# Antibody swaps against a Clostridium bornimense DUF4325 domain-containing protein

Target sequence: MVKLIVKNITGGNTSQDEATLLKQIIYENLEEYIELDFLGMDKIPSTFFFTLFSDLIYNKGRNFIIDKIKITNLKNPDAYNRMINGTNF

Starting Fv, with the heavy chain (HC) and light chain (LC) each numbered sequentially: VH: EVQLVESGGGLVQPGGSLRLSCVASGLTFSKYTMSWVRQAPGKGLEWVSAIMKSFGTTYYSDSVKGRFTISRDSSMNTLYLQMDSLRVEDTAVYFCARLASDYDYENYTYHFAFDYWGQGTLVTVSS VL: QSVVTQPPSVSAAPGQKVTISCSGGSFSRPGLGVSWYQQLPGTAPKLLIYDNNKRPSGIPDRFSGSKSGTSATLDITGLQTGDEADYYCGTLGRPPSMYVFGGGTKLTVL

Predicted starting complex, target first:
């Protein structure tokens, strides 16, 4: 399992540029199980999750993400859960 | 054992087009993220473009976006860079390079590094 | 945004030590590894250090790297005339730049 400490990669920033940086790392590790650890970060905007996962949802489906990607220490899990369970933003 | 050989460089006028090729031996391109890196005469290294191993997603530097197209042909094990609307500032040696990634399970660090490079092909854009 | 700074040149005598620094941009992120490249005159770059401090097979241990805070360093000990080259740091960048190199440091061995 590849554990990505999101704050250490994005600097705690949730801009679209930082989301795209993290997306590139996720894409290079899709043969592994991935943990995204949001420790030390505040609430994450829904647009951040959309940038991370929209192309992957299109190409592989939501179940692929559910099976491959574990989310930890997220202060606002509802933003992620709505996206991954089929609720569009 | 891994070898990358670029070709297709040459002299071209501003506004012209050129296609670079990179042929690999000892690796299969579709299993690796591949990139073009350029170096203008007397200048530093500049990343140009990459094609990711996952989904073949392509990325371009701002300096070339809209003018250059990276692609690969898995059957010929060849990487391409189609360069259109060439400018004088595109004059450089163009390197084909493999971008390897690795994850450190002890420190939770992630990196990309160019671990194999071709010898380069010179593109000169001049009137 | 992702401006990466290296000294433009350094020099030292054979047998001495030099340190080349690299700072700025994505280099401040603890979760992103730094690489170093050596480019001998007239040749393609060669990977020297990856993931801050790891050496590929065949790179002697007189080349070492480290990363602390907002900067990375390459140390070269026991300088040889064959070490005269350009040295570049590099790391993962943000779009539009997937990868970012430092401006390069010319090492002269006097």
């Amino acid at each position: 399992m590849v554990k990505l400490i999101v704050k250490n990669i994005t600097g705690g920033n949730t801009s679209q540029d930082e989301a795209t940086l993290l997306k590139q790392i996720i894409y290079e590790n899709l043969e592994e199980y991935i943990e995204l650890d949001f420790l030390g970060m505040d609430k994450i905007p829904s647009t951040f999750f959309f940038t991370l996962f929209s192309d992957l949802i299109y190409n592989k489906g939501r179940n692929f993400i559910i099976d491959k990607i574990k989310i930890t220490n997220l202060k606002n899990p509802d933003a992620y859960n709505r996206m991954i369970n089929g609720t569009n933003f | 054992e891994v070898q990358l050989v670029e070709s297709g460089g040459g002299l071209v006028q501003p506004g012209g087009s050129l296609r670079l090729s990179c042929v690999a031996s000892g690796l299969t391109f579709s299993k690796y993220t591949m990139s073009w890196v350029r170096q203008a005469p007397g200048k530093g290294l500049e990343w140009v473009s990459a094609i990711m191993k996952s989904f073949g997603t392509t990325y371009y530097s701002d300096s070339v976006k809209g003018r250059f197209t990276i692609s690969r042909d898995s059957s010929m094990n060849t990487l391409y860079l189609q360069m259109d609307s060439l400018r004088v500032e595109d004059t450089a040696v163009y390197f084909c390079a493999r971008l390897a990634s690795d994850y450190d399970y002890e420190n939770y660090t992630y990196h990309f590094a160019f671990d194999y490079w071709g010898q380069g092909t010179l593109v000169t854009v001049s009137s | 945004q992702s401006v990466v700074t290296q000294p433009p040149s350094v020099s030292a005598a054979p047998g001495q030590k030099v340190t080349i620094s690299c700072s700025g941009g994505s280099f401040s992120r603890p979760g992103l590894g730094v690489s170093w490249y050596q480019q001998l005159p007239g040749t393609a770059p060669k990977l020297l250090i990856y993931d801050n401090n790891k050496r590929p097979s065949g790179i002697p241990d007189r080349f070492s790297g480290s990363k602390s805070g907002t900067s990375a360093t390459l140390d070269i000990t026991g300088l040889q005339t064959g070490d005269e080259a350009d040295y570049y740091c590099g790391t993962l960048g943000r779009p539009p730049s997937m990868y970012v190199f430092g401006g390069g440091t010319k090492l002269t061995v006097l």

All structures and binding effects described here are computed, and none has been measured.

## LC L32Y

How does this CDR-L1 mutant compare with the reference, the best design so far and initially the starting Fv?

Result: Predicted affinity falls, so the swap is dropped. Leucine packs against target I9. Tyrosine does too, adding a hydrogen bond to that residue's backbone and contact with target L21, while HC Y110 loses its hydrogen bond to target N29. The site may suit a compact, nonpolar side chain.

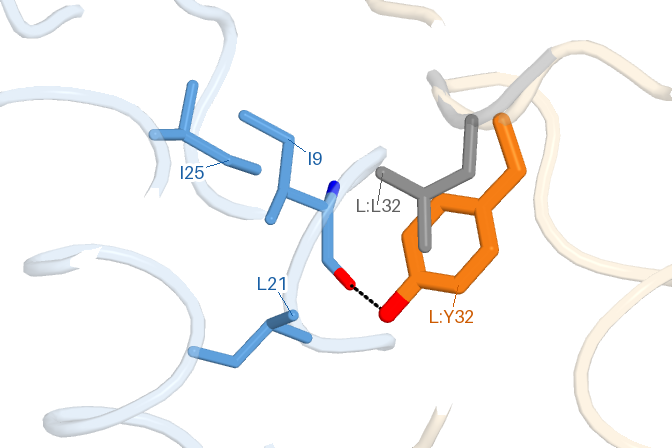
LC L32Y is shown with target I9, L21 and I25, with the old side chain gray, the new one orange and target residues blue. Only one of the repeated predictions is pictured each time, with dashes for its possible hydrogen bonds; a bond that most other predictions lack is treated as absent in the text.

## HC F55D and HC Y105E

What do acidic residues do in CDR-H2 and CDR-H3?

Result: Predicted affinity is about the same, and the reference stands. HC F55 lies against target Y27, L30, L56, N59 and K60, whereas aspartate reaches only Y27. Glutamate gives up the faint contacts of HC Y105. The contacts do not explain why shedding so much packing costs so little.

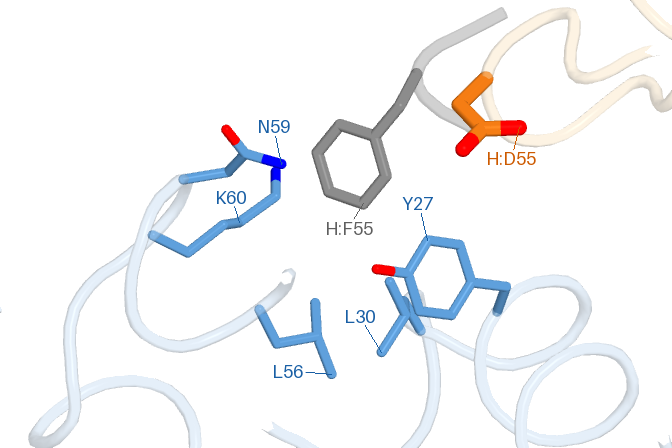
HC F55D is shown with target Y27, L30, L56, N59 and K60.

## HC S101G and LC G93L

What follows from removing a side chain in CDR-H3 and adding one in CDR-L3?

Result: The predicted effect is neutral, and neither swap is kept. Glycine loses the serine's slight contact with target E28, and leucine, like the glycine it replaces, only grazes target L21. Both positions seem peripheral.

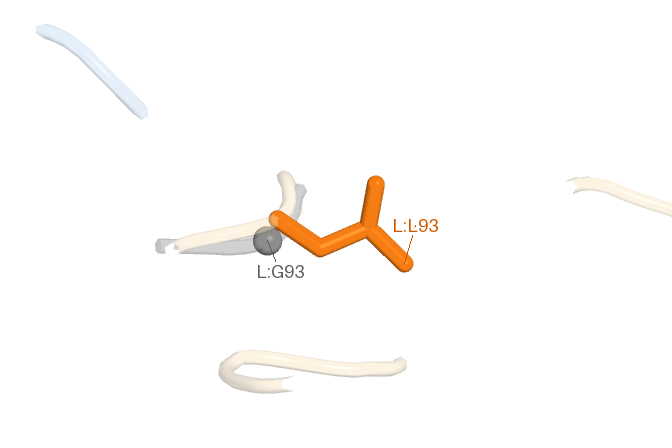
LC G93L is shown with no target residue near enough to draw.

## LC R29K and LC G31A

How do these conservative CDR-L1 swaps fare?

Result: The mutant is a poorer predicted binder and is set aside. Lysine keeps the salt bridge to target E18 but loses arginine's hydrogen bonds to the backbone of target I9 and T10. Alanine preserves the backbone bond to target N8 and touches target I9, which LC L32 stops contacting. Either swap could be responsible.

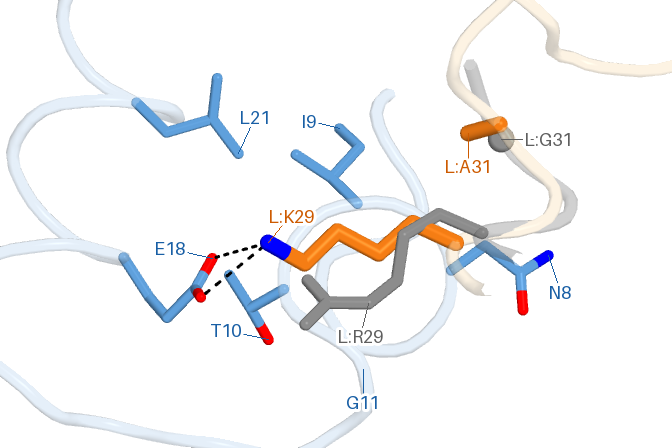
LC R29K and G31A are shown with target N8, I9, T10, G11 and E18.

## LC G93T and LC P95V

What do branched side chains do in CDR-L3?

Result: Predicted affinity hardly moves, leaving the reference in place. Threonine only brushes target L21. Valine keeps proline's contact with target T20 and adds target D17, while HC Y110 loses its bond to target N29. These changes may balance out.

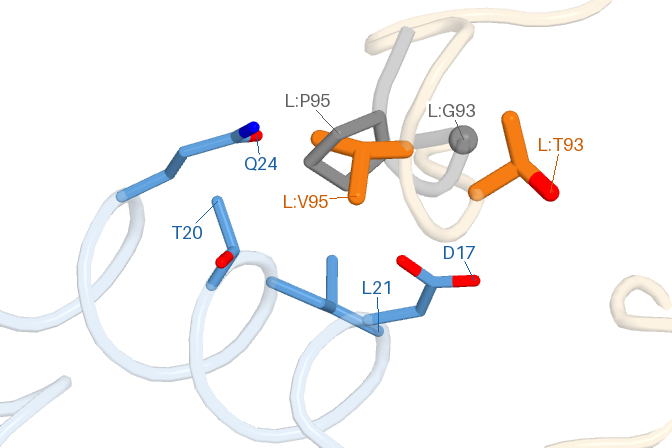
LC G93T and P95V are shown with target D17, T20, L21 and Q24.

## HC Y59Q and HC F112Y

What happens with glutamine in CDR-H2 and tyrosine in CDR-H3?

Result: Predicted affinity rises, and this mutant becomes the reference. Glutamine largely gives up the old ring's packing on target Q24, while HC Y112 rests against target E28 as phenylalanine does. More polar side chains may suit these polar neighbours, but no new bond explains the gain, and neither swap is isolated.

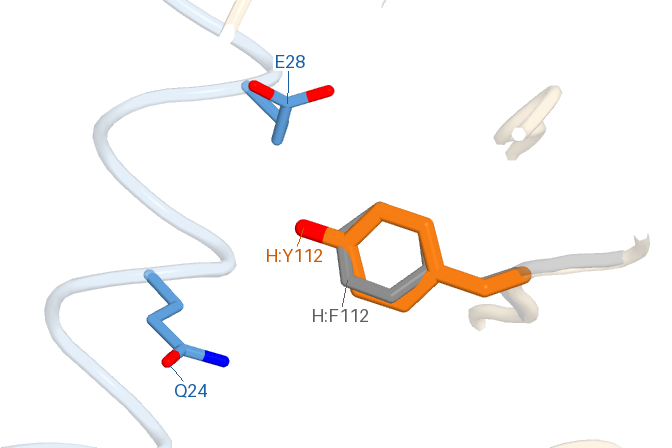
HC F112Y is shown with target Q24 and E28.

## HC F55Y and HC Y110R

How does a hydroxyl in CDR-H2 combine with a positive charge in CDR-H3?

Result: The predicted loss is large, and both swaps are dropped. HC Y55 trades packing on target Y27, L30, L56 and K60 for a hydrogen bond to K60. HC R110 bonds to target N29 but loses the ring's packing on target I25. Since the earlier HC F55D mutant sheds packing harmlessly, HC position 110 is the likelier culprit.

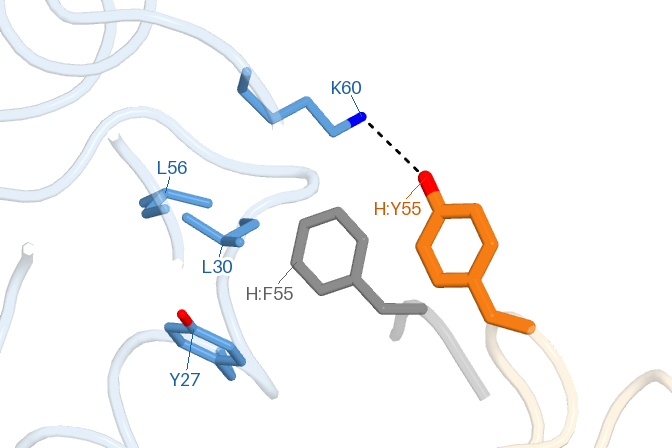
HC F55Y is shown with target Y27, L30, L56 and K60.

## HC T33S and LC R94K

What comes of like-for-like swaps in CDR-H1 and CDR-L3?

Result: This is a better predicted binder and the new reference. Serine loses threonine's hydrogen bond to target E28. Lysine retains the salt bridge to target E18 and shifts its packing to target D17. Elsewhere, HC Q59 and Y112 now hydrogen-bond to target Q24, so the benefit may be indirect, from either swap.

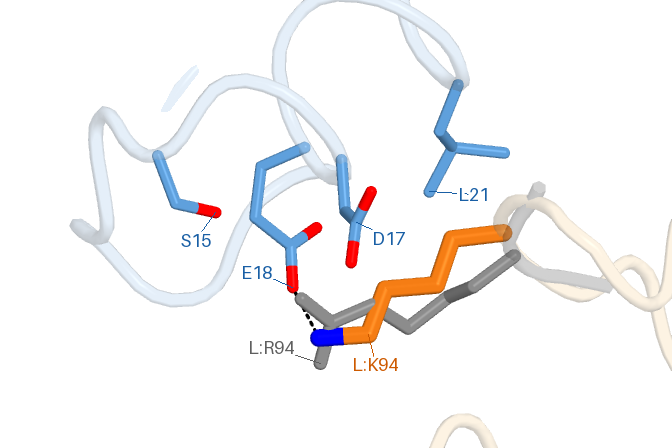
LC R94K is shown with target S15, D17, E18 and L21.

## LC R29T and LC P95L

How does the Fv respond to these CDR-L1 and CDR-L3 swaps?

Result: The predicted effect is negative, so the reference holds. Threonine lacks arginine's reach and charge, losing the salt bridge to target E18 and the bonds to the target backbone. Leucine touches target T20 as proline does, which points toward LC position 29 as the cause.

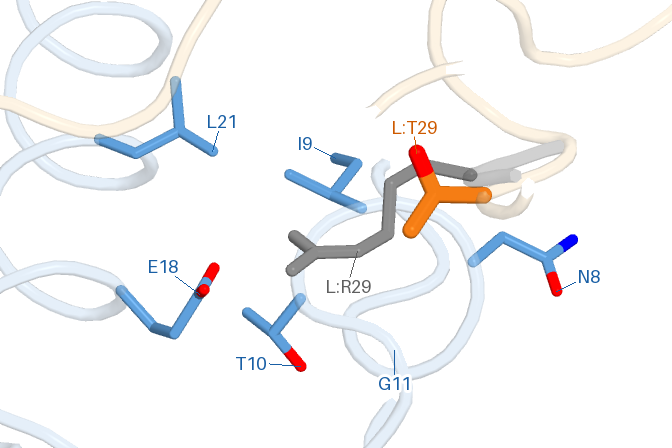
LC R29T is shown with target N8, I9, T10, G11 and E18.

## HC K53R

Does exchanging one basic residue for another matter in CDR-H2?

Result: Predicted affinity is essentially level, and lysine stays. It scarcely reaches target E28, whereas arginine bonds to that residue's backbone and forms salt bridges with target E28 and E31. The cost of pulling these charges out of water may cancel the benefit.

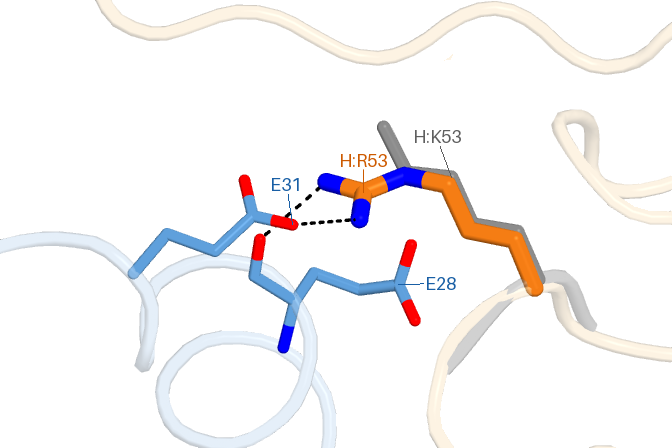
HC K53R is shown with target E28 and E31.

## HC Y103R and LC P95Y

What do arginine in CDR-H3 and tyrosine in CDR-L3 bring?

Result: They bring a predicted loss and are not kept. HC Y103 lies along target strand residues V2, K3 and L4 and bonds to the K3 backbone. Arginine keeps only V2, adding a salt bridge to target E32. LC Y95 adds contact with target D17, but LC K94 loses its salt bridge to target E18. Either disruption could matter.

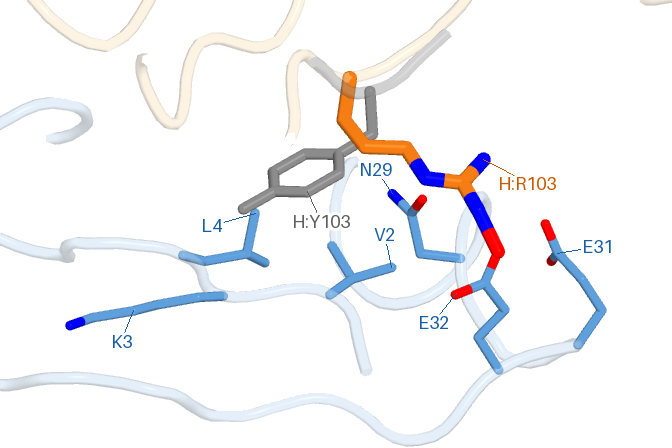
HC Y103R is shown with target V2, K3, L4 and E32.

## LC L92F

How does an aromatic ring fare at this CDR-L3 position?

Result: The predicted effect is positive, making this mutant the reference. Both side chains pack against target L21 and I25, but the larger ring probably fills this nonpolar helix surface better. HC Y110 and Y112 also gain hydrogen bonds to target E28, while HC S54 loses its bond there and HC Y112 lets go of target Q24.

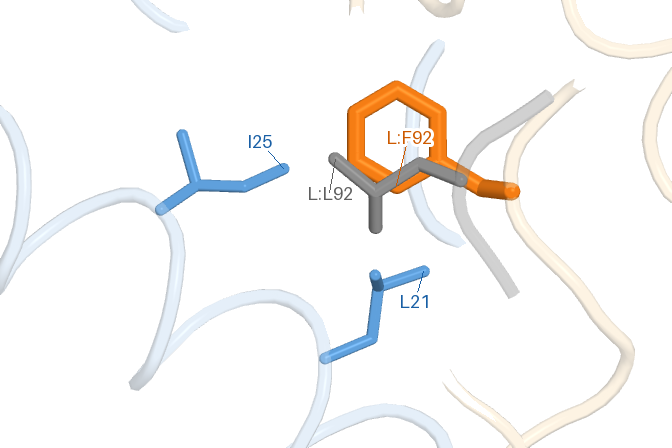
LC L92F is shown with target L21 and I25.

## LC R29H and LC L32H

What happens with histidine at both CDR-L1 positions?

Result: Predicted affinity falls sharply, and the mutant is discarded. LC H29, short and mostly uncharged, touches target G11 but loses the target E18 salt bridge and I9 backbone bond. LC H32 only skims target I9. The Fv shifts and HC Y103 loses packing on the target strand, suggesting that CDR-L1 helps position the whole binder.

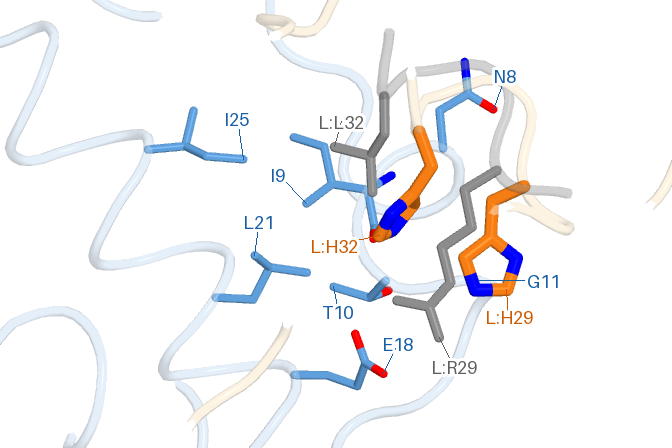
LC R29H and L32H are shown with target I9, G11, E18 and L21.

## HC S54T and LC L32R

How does threonine in CDR-H2 combine with arginine in CDR-L1?

Result: The mutant is a much poorer predicted binder and is dropped. Threonine moves from serine's contact with target E28 to target Y27. Arginine replaces leucine's packing on target I9 with a bond to its backbone and a salt bridge to target E18, while LC R29 loses its own I9 bond. The arginines may compete, and HC Y110 and Y112 also lose their bonds to target E28.

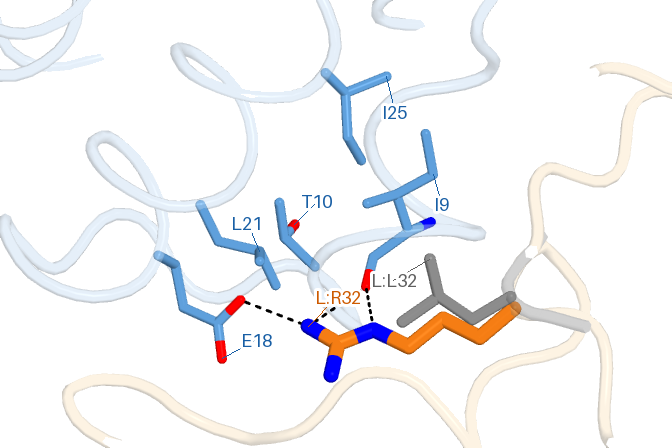
LC L32R is shown with target I9, T10, E18 and L21.

## LC R29S and LC P95K

What follows from serine in CDR-L1 and lysine in CDR-L3?

Result: The predicted effect is strongly negative, so the reference remains. Serine loses arginine's links to target I9 and E18. Lysine makes no lasting contact where proline packs against target D17 and L21. HC Y110 and Y112 again lose their bonds to target E28, so the damage may be shared.

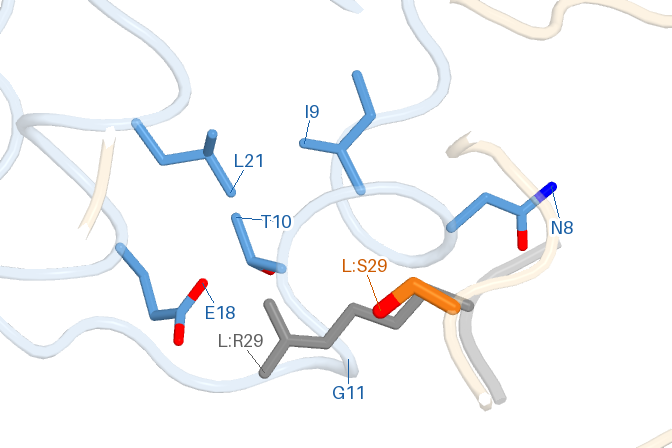
LC R29S is shown with target N8, I9, T10, G11 and E18.

## HC S54D

What does a negative charge do at this CDR-H2 position?

Result: Predicted affinity is about the same, and serine stays. Aspartate gives up packing on target E28 and sits near the like charge of target E31. Water may screen the repulsion.

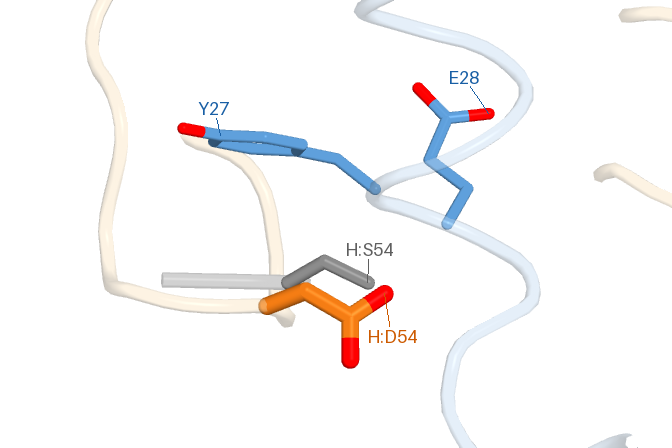
HC S54D is shown with target Y27 and E28.

## LC G31S and LC L32P

How do these neighbouring CDR-L1 swaps fare?

Result: There is a large predicted loss, and neither is kept. Serine loses glycine's backbone-to-backbone bond with target N8, and proline loses leucine's packing on target I9. Proline restricts the backbone and glycine frees it, so either swap could reshape the loop.

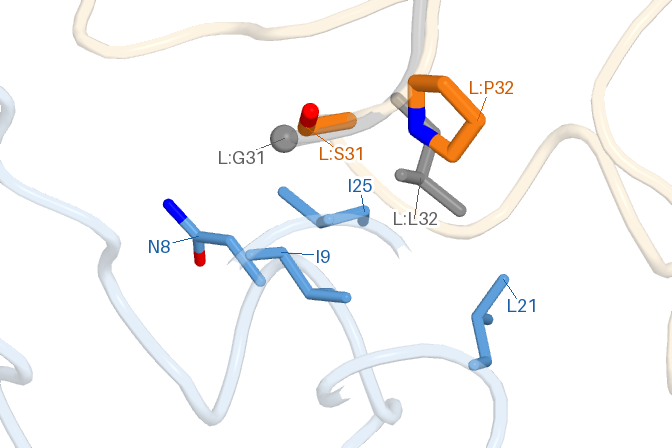
LC G31S and L32P are shown with target N8, I9, L21 and I25.

## HC Y105Q and LC R29N

What do amide side chains do in CDR-H3 and CDR-L1?

Result: Predicted affinity falls, and the reference is retained. Glutamine loses the packing on target V2 and bond to target E32 that HC Y105 makes in this reference. Asparagine keeps the bond to the target I9 backbone but cannot form the salt bridge to target E18. Both losses may contribute.

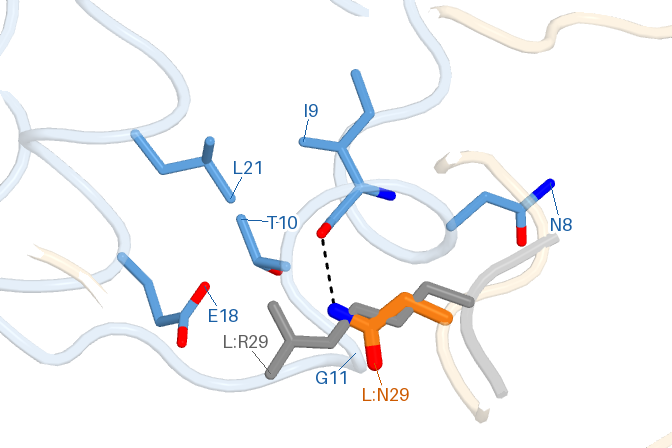
LC R29N is shown with target I9, T10, G11 and E18.

## The final design

The best design carries HC T33S, Y59Q and F112Y with LC L92F and R94K. It is a far better predicted binder than the starting Fv, with a confidently modelled interface.

Final sequence: VH: EVQLVESGGGLVQPGGSLRLSCVASGLTFSKYSMSWVRQAPGKGLEWVSAIMKSFGTTQYSDSVKGRFTISRDSSMNTLYLQMDSLRVEDTAVYFCARLASDYDYENYTYHYAFDYWGQGTLVTVSS VL: QSVVTQPPSVSAAPGQKVTISCSGGSFSRPGLGVSWYQQLPGTAPKLLIYDNNKRPSGIPDRFSGSKSGTSATLDITGLQTGDEADYYCGTFGKPPSMYVFGGGTKLTVL

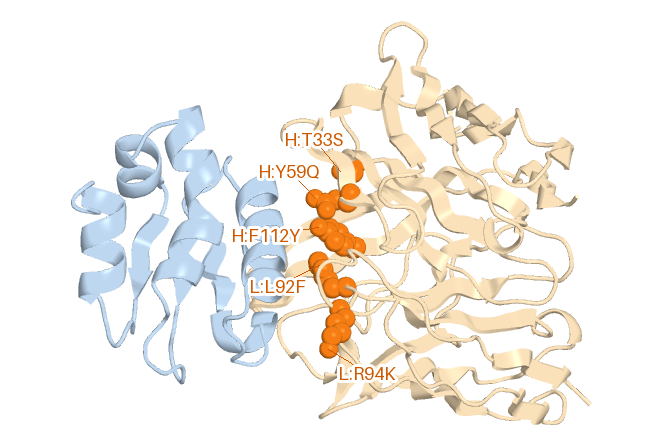
The final complex is shown with the target pale blue, the binder pale orange and side chains that differ from the start as orange spheres.

## What this target wants

The predictions favor nonpolar cover for target L21 and I25, especially phenylalanine at LC 92, the only gain traced to a single swap. They also favor tyrosines at HC 110 and 112 bonding to target E28, and aromatic residues at HC 103, 105 and 108 along the target's first strand, although HC 108 is never varied. HC Q59, which bonds to target Q24, HC S33 and LC K94 are favored only as members of pairs.

In CDR-L1, the predictions favor LC R29 reaching both target E18 and the I9 backbone, LC G31 bonding to target N8, and LC L32 against target I9. Every mutant altering these positions is a poorer predicted binder, though most carry a second swap.

HC 53, 54 and 101 and LC 93 appear more tolerant. The predictions argue against disturbing CDR-L1 or trading snug packing for charged contacts, since an added salt bridge alone does not raise predicted affinity here.